Mutations at the interface of a nanobody and a FeoA-like domain

The site considered here asks a binder to solve two chemical problems at once. It must cover a patch of leucine and tyrosine side chains while also satisfying a neighbouring polar stretch, whose backbone groups lose their hydrogen bonds to water on burial. The target is a ferrous iron transporter FeoA-like domain-containing protein from Desulfobacterales, and the binder is a nanobody (VHH). All structures and all verdicts on binding below come from computation, not measurement.

Target sequence: MNTKALTQLASGTNSRIVRIRGGHHFLSRVTSIGFTIGTPVLVLQNYRRLPLLVYLRDTQVAIDRREAEKIYVDET

Starting nanobody sequence: QVQLVESGGGLAQAGGSLRLSCAASGRLDSLLFIAWFRQPPGKEREFVAAGVWKVDSTYYADSVKGRFTISRDNAKNTVYLQMNSLKPEDTAVYYCAASLGGSARNPKSYDYWGQGTQVTVSS

Computed backbone of the complex, before any changes:
Amino acid sequence: MNTKALTQLASGTNSRIVRIRGGHHFLSRVTSIGFTIGTPVLVLQNYRRLPLLVYLRDTQVAIDRREAEKIYVDET
Amino acid sequence: QVQLVESGGGLAQAGGSLRLSCAASGRLDSLLFIAWFRQPPGKEREFVAAGVWKVDSTYYADSVKGRFTISRDNAKNTVYLQMNSLKPEDTAVYYCAASLGGSARNPKSYDYWGQGTQVTVSS
Repeated sequence: MNTKALTQLASGTNSRIVRIRGGHHFLSRVTSIGFTIGTPVLVLQNYRRLPLLVYLRDTQVAIDRREAEKIYVDET
Repeated sequence: QVQLVESGGGLAQAGGSLRLSCAASGRLDSLLFIAWFRQPPGKEREFVAAGVWKVDSTYYADSVKGRFTISRDNAKNTVYLQMNSLKPEDTAVYYCAASLGGSARNPKSYDYWGQGTQVTVSS
């Protein structure tokens, strides 16, 4: 099993969400944006010290690194 | 189910320019990346540039940044590689490739490949 935090994927890497860690408030918010188990996520830009830019559900979403660290993916 | 046909290769002098074209046809709706790779004489195939099929994100090898530009004409399903400030080191067979997944820079992620077009840059 090669599960990684979303922040560990290089720019231009395709993946799928397999686990999200956090409290109820965090889970509710990121799920409402579209981060749910099984969702394909493409990391568009991952530059140090900047929010991650990802593509999911036909839209581009910026997510801060502290939040992205709690989202776990498998590369696909 | 995806066919890729390169064109535009040829001979250029150092400092010159060439534009490569890659015409894509078939089932394009599932593409993730479309990219250019090259194989210099006696060397392994290496990444040059990639674009994300659905959005305007692009990636470049460090050796070509600022000199090469990948672009796309959606009406023609054609991807271009504009190569400026050519160097003898750019001499290679250039391949267009398309992926359904994986990583943009990794040739193993690419499912469909064109036949290749030769680019030769003389000093």

Numbering is sequential along each chain rather than by an antibody scheme. In the starting model, the binder's CDR1 rests Leu32 on target Asn14, and Phe33 on target Gly12 and Leu42. From CDR2, Val52 meets target Leu42, Lys54 meets target Tyr55, and Val55 meets target Leu44, Tyr55 and Gln60. Binder Tyr59 lies over target Ser11 and Gly12 and hydrogen-bonds to the Leu44 backbone. CDR3 pairs backbone with backbone, through Gly102 to target Asn14 and Thr76 and through Ala104 to target Gly12. Every mutation is in the binder. Each mutant is built on and compared with the reference, the best design up to that point, which is initially the starting sequence.

(1) S57Y is predicted to be advantageous and becomes the reference. In CDR2, the short Ser57 only grazes target Leu44, whereas tyrosine lies against both Leu44 and Leu53. The gain probably comes from covering these two strand leucines, whose nonpolar surface suits an aromatic ring better than a small hydroxyl side chain.

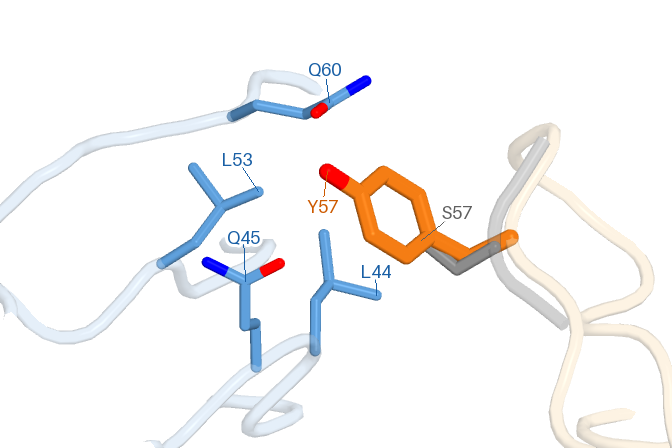
S57Y near target Leu44, Gln45, Leu53 and Gln60, with the old side chain in gray, the new one in orange and target residues in blue. Here and below, any dashes link polar atoms that lie close in one sampled model; some don't hold up in repeat predictions, and the text doesn't count them.

(2) S103N makes binding more likely, by the model, and is carried forward. Ser103 of CDR3 makes only glancing contact with target Gly12, Thr13 and Glu75. Asparagine hydrogen-bonds to Thr13 and to the backbone of Ser11 and Gly12, its amide being able both to donate and to accept. Binder Tyr59 also gains a bond to the target Gly12 backbone. This polar network appears to outweigh the packing that binder Val55 and Tyr59 lose against target Leu44.

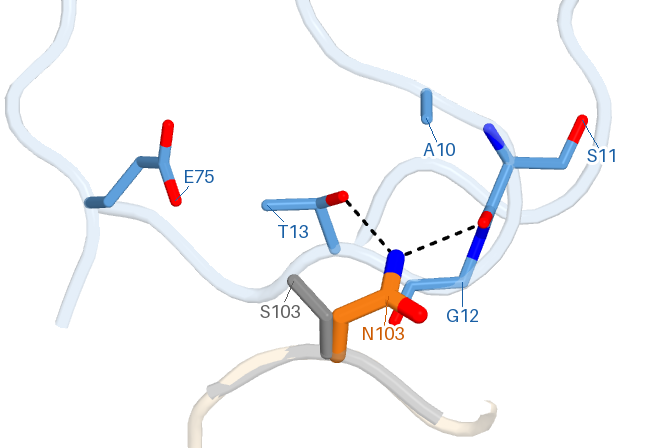
S103N beside target Ala10, Ser11, Gly12, Thr13 and Glu75.

(3) Y59A is predicted to be severely damaging, and the reference stands. Tyr59 of CDR2 spans the two parts of the site, covering target Ser11 and Gly12 while hydrogen-bonding to the backbone of Gly12 and Leu44. With alanine, the model finds no reliable binding orientation. A methyl group presumably supplies neither the broad surface nor the side-chain hydrogen bonding.

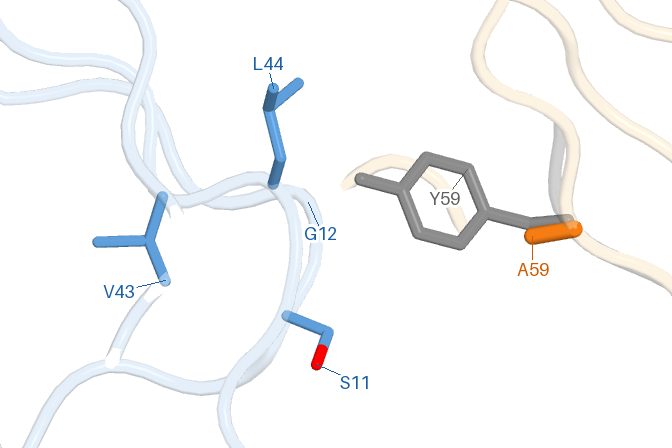
Y59A laid onto the earlier design's pose, with target Ser11, Gly12, Val43 and Leu44.

(4) V55I gives a mutant that is more likely to bind, by the model, and it becomes the reference. Binder Val55, in CDR2, by now contacts target Tyr55 and Gln60 but no longer Leu44. Isoleucine keeps both partners and reaches Leu44 again. One additional carbon on the same branched shape seems to fill a small gap over the hydrophobic patch.

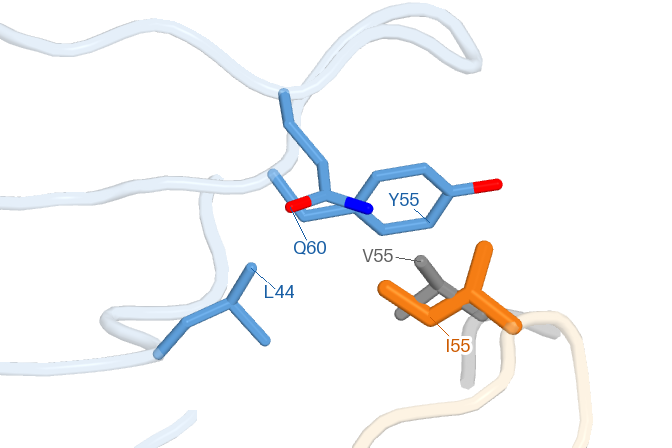
V55I against target Leu44, Tyr55 and Gln60.

(5) G102A is predicted to be strongly damaging and is not kept. Alanine preserves the backbone hydrogen bonds that this CDR3 position makes with target Asn14 and Thr76. However, the adjacent binder Asn103 loses its bonds to the backbone of target Ser11 and Gly12. Glycine is uniquely compact and flexible, so even a methyl group may shift the loop enough to misalign its neighbour.

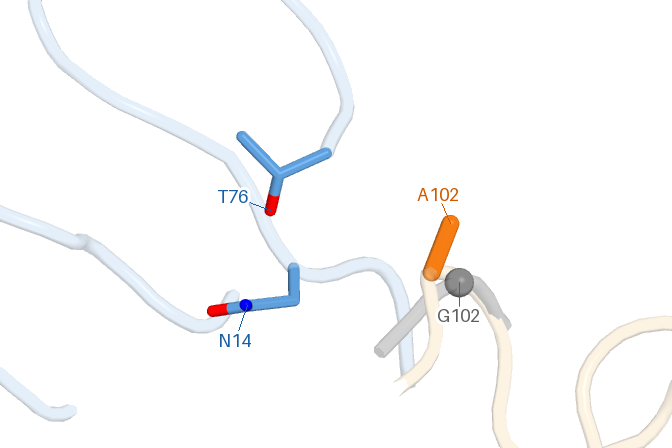
G102A with target Asn14 and Thr76.

(6) G102V leaves the binder far less likely to bind, by the model, so glycine stays. No dependable pose replaces the one in which Gly102 pairs with target Asn14 and Thr76. Valine branches right beside the main chain, and it plausibly cannot be accommodated where the two backbones approach so closely.

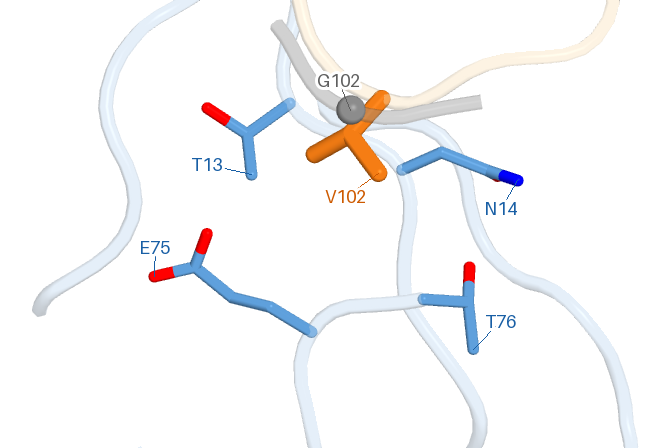
G102V near target Thr13, Asn14, Glu75 and Thr76.

(7) D29S/Y57F/D111Q is predicted to be advantageous, and all three mutations enter the reference. Binder Tyr57 contacts target Leu44 and Leu53 and, in the preceding reference, hydrogen-bonds to Gln45. Phenylalanine gives up that bond but packs against all three residues, so the hydroxyl appears dispensable. Binder positions 29 in CDR1 and 111 in CDR3 have no persistent target contact before or after, although their mutation removes two negative charges. The gain cannot be assigned to any one change.

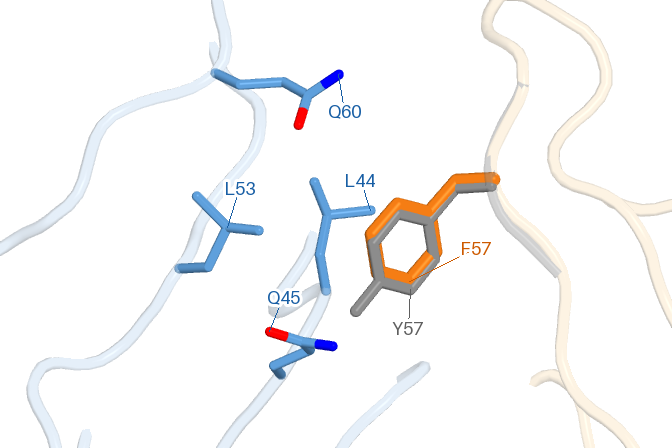
Y57F with target Leu44, Gln45, Leu53 and Gln60.

(8) L32N/F33Y/Y59H is predicted to be highly damaging, and none of the three is retained. In CDR1, Asn32 replaces leucine's packing on target Asn14 with a hydrogen bond, while Tyr33 keeps phenylalanine's contacts with target Gly12 and Leu42. His59 rests on target Leu44 but lacks tyrosine's backbone hydrogen bonds and its cover of Ser11 and Gly12. Binder Gly102 gains a further bond to target Asn14, and Asn103 loses its bond to the Gly12 backbone. The losses at position 59 are a plausible cause, but this mutant does not isolate them.

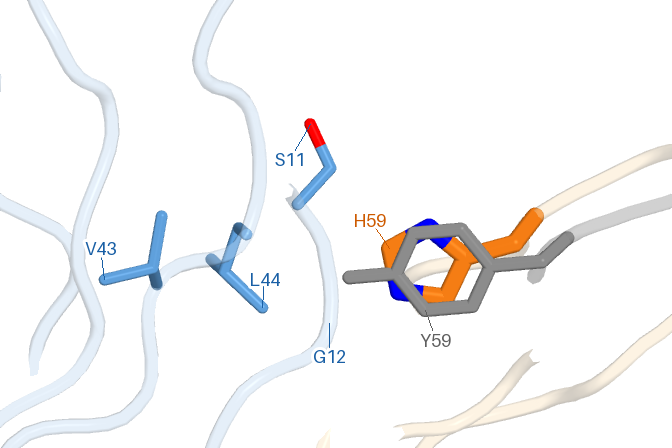
Y59H, one of the three mutations, with target Ser11, Gly12, Val43 and Leu44.

(9) Y59R makes binding much less likely, by the model, and the reference is unchanged. The tyrosine contacts with target Ser11, Gly12 and Leu44 give way to a complex that cannot be placed with confidence. Arginine is long and can donate hydrogen bonds, but its flexible, charged side chain is probably a poor substitute for a rigid ring on this uncharged surface.

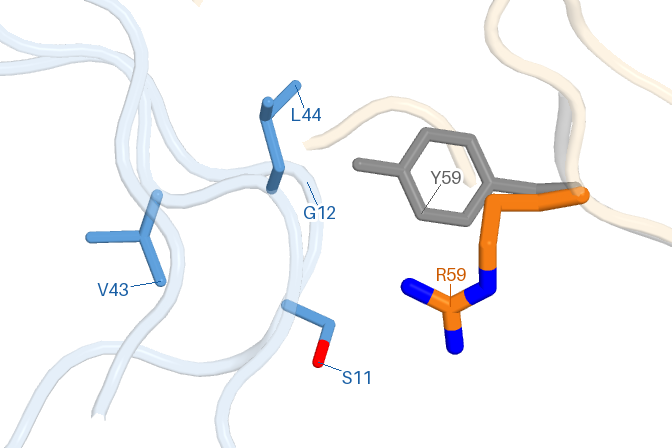
Y59R laid onto the earlier design's pose, with target Ser11, Gly12, Val43 and Leu44.

(10) Y59V is predicted to be very damaging and is set aside. The model again settles on no trustworthy pose. Valine is nonpolar but short, and its side chain cannot hydrogen-bond to the backbone of target Gly12 or Leu44 as tyrosine does. Hydrophobicity alone thus seems insufficient here.

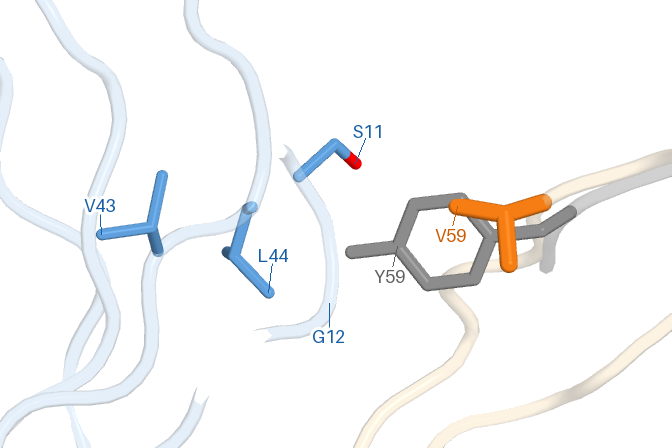
Y59V near target Ser11, Gly12, Val43 and Leu44.

(11) G102D yields a mutant far less likely to bind, by the model, and is not adopted. Aspartate keeps the backbone bond to target Asn14, but the one to Thr76 is replaced by packing, and the carboxylate comes close to target Glu75. Binder Asn103 again loses its bonds to the backbone of target Ser11 and Gly12. Charge repulsion may contribute, although neutral alanine disrupts the same Asn103 bonds without it.

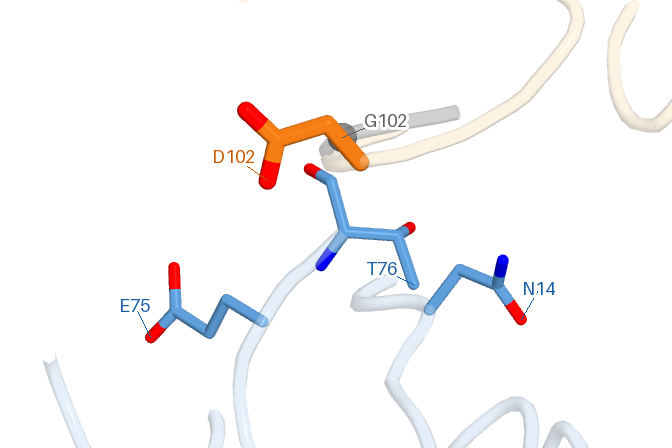
G102D beside target Asn14, Glu75 and Thr76.

(12) Y59N is predicted to be severely damaging, so tyrosine remains. No convincing bound arrangement emerges. Asparagine can hydrogen-bond to backbone, as it does at binder position 103, but here it is probably too short and too small to bridge target Gly12 and Leu44.

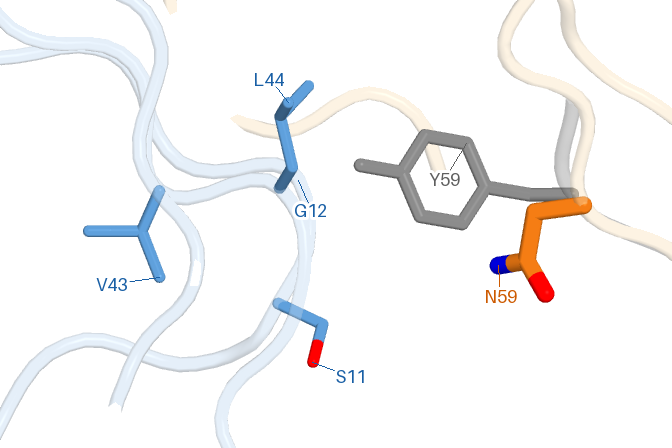
Y59N laid onto the earlier design's pose, with target Ser11, Gly12, Val43 and Leu44.

(13) V52T is less likely to bind, by the model, and the reference keeps valine. Val52 of CDR2 sits against target Leu42, whereas threonine only brushes Leu42 and Leu44. The two side chains are nearly the same shape, so the cost probably arises from exchanging a methyl for a hydroxyl beside leucines that offer it no hydrogen-bonding partner.

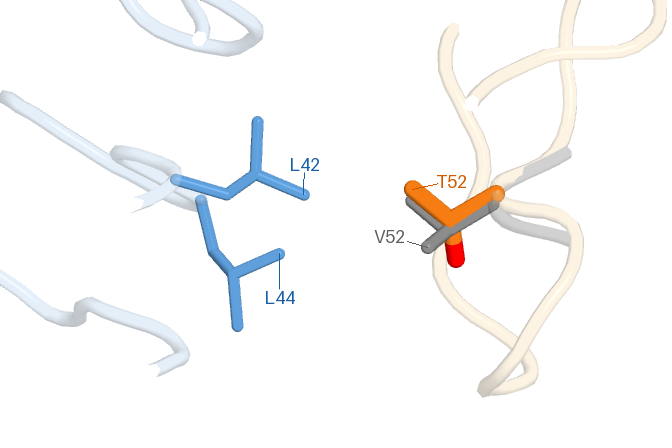
V52T with target Leu42 and Leu44.

(14) G102E is predicted to be strongly damaging and is discarded. Glutamate retains the backbone bonds to target Asn14 and Thr76 and adds packing on Thr76, but it brings negative charge near target Glu75. Binder Asn103 once more loses its bonds to the backbone of target Ser11 and Gly12. Because small, branched and acidic replacements all fare badly, the simplest inference is that this loop geometry leaves no allowance for a side chain at position 102.

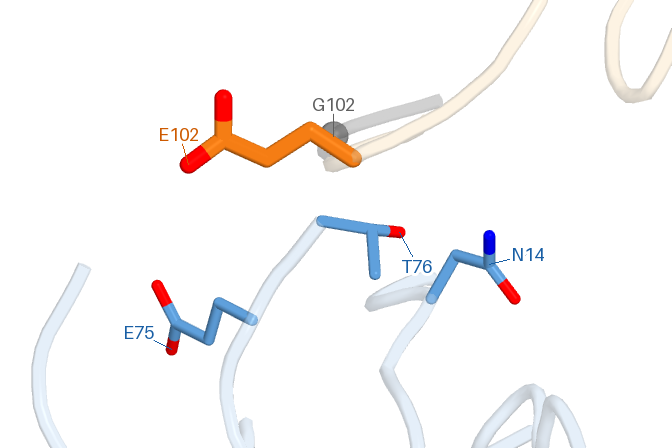
G102E beside target Asn14, Glu75 and Thr76.

(15) L100I/G101E/N103I makes binding far less likely, by the model, and these CDR3 mutations are not carried forward. Ile100 loses leucine's marginal contact with target Asn14. Glu101 only skims target Thr76, where glycine skims both Asn14 and Thr76. Ile103 leans on target Thr13 but forms none of asparagine's hydrogen bonds to Ser11, Gly12 and Thr13. That is the most conspicuous loss, though the other two mutations may also contribute.

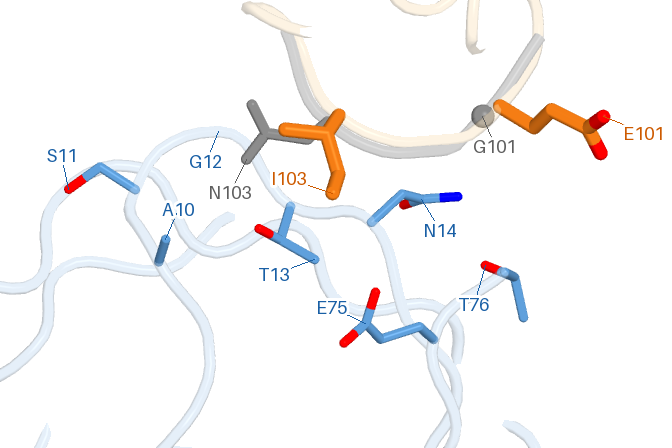
N103I and G101E with target Ala10, Ser11, Gly12, Thr13, Asn14, Glu75 and Thr76.

(16) Y59W is predicted to be tolerated, performing about as well as the reference without replacing it. Tryptophan covers target Gly12 and Leu44 and keeps the hydrogen bond to the Leu44 backbone, but gives up the Ser11 contact and the bond to Gly12. Binder Ile55 also loses contact with target Leu44, and Asn103 its bond to the Gly12 backbone. A large aromatic side chain with a hydrogen-bond donor appears to preserve the essential role of tyrosine, with the new packing perhaps offsetting these losses.

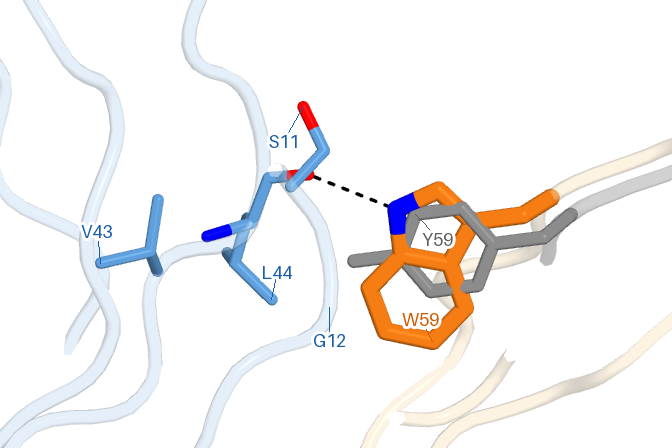
Y59W with target Ser11, Gly12, Val43 and Leu44.

(17) N103F is predicted to be highly damaging, and asparagine is retained. Phenylalanine lies against target Gly12 and Thr13 in place of the hydrogen bonds to Ser11, Gly12 and Thr13, and binder Tyr59 loses its bond to the Gly12 backbone. The ring probably shields polar groups without satisfying them. This single mutation shows that a nonpolar replacement at position 103 can be enough for a large predicted loss.

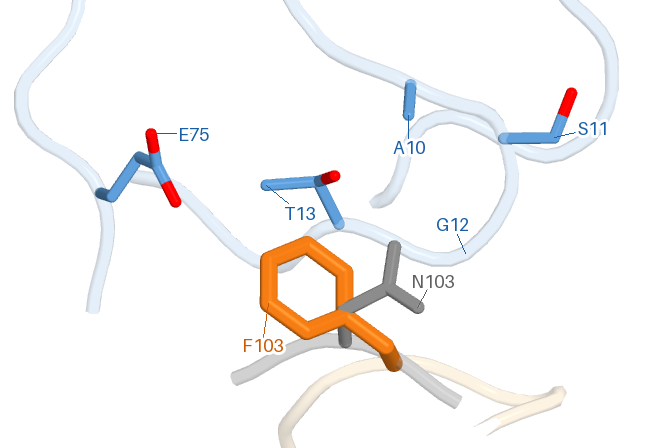
N103F beside target Ala10, Ser11, Gly12, Thr13 and Glu75.

The best design overall is mutant 7, which differs from the start by D29S/V55I/S57F/S103N/D111Q. By the model it is far more likely to bind than the starting nanobody, and its interface is predicted with confidence.

Final nanobody sequence: QVQLVESGGGLAQAGGSLRLSCAASGRLSSLLFIAWFRQPPGKEREFVAAGVWKIDFTYYADSVKGRFTISRDNAKNTVYLQMNSLKPEDTAVYYCAASLGGNARNPKSYQYWGQGTQVTVSS

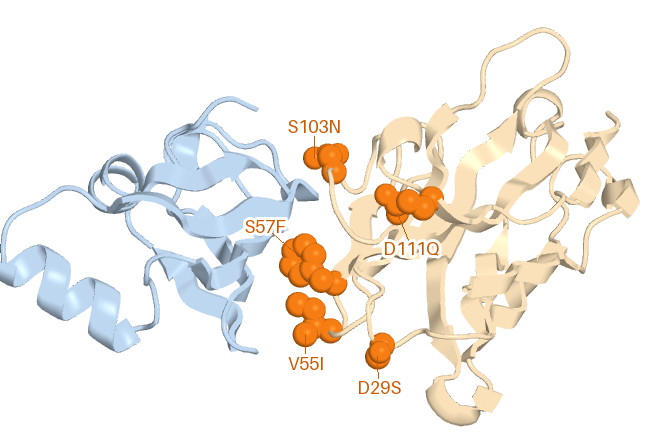
The whole final complex, with the target in pale blue, the binder in pale orange and the side chains that differ from the start as orange spheres.

The predictions favor a binder that matches each part of this site with its own chemistry. Over target Leu42, Leu44, Leu53 and Tyr55, they favor nonpolar CDR2 side chains: valine rather than threonine at binder position 52, isoleucine at 55 and an aromatic ring at 57. Binder Leu32 and Phe33 add packing on target Asn14, Gly12 and Leu42, though neither is tested alone. Between the hydrophobic patch and the polar stretch, binder position 59 calls for a large aromatic that can hydrogen-bond to the target Leu44 backbone, either tyrosine or tryptophan.

Along target Ser11 to Asn14, the predictions favor close backbone pairing by binder Gly102 and Ala104, with Asn103 supplying side-chain hydrogen bonds. They disfavor small or charged residues at position 59 and nonpolar bulk at 103. They also disfavor every side chain tried at 102, where acidic ones bring the added liability of lying near target Glu75.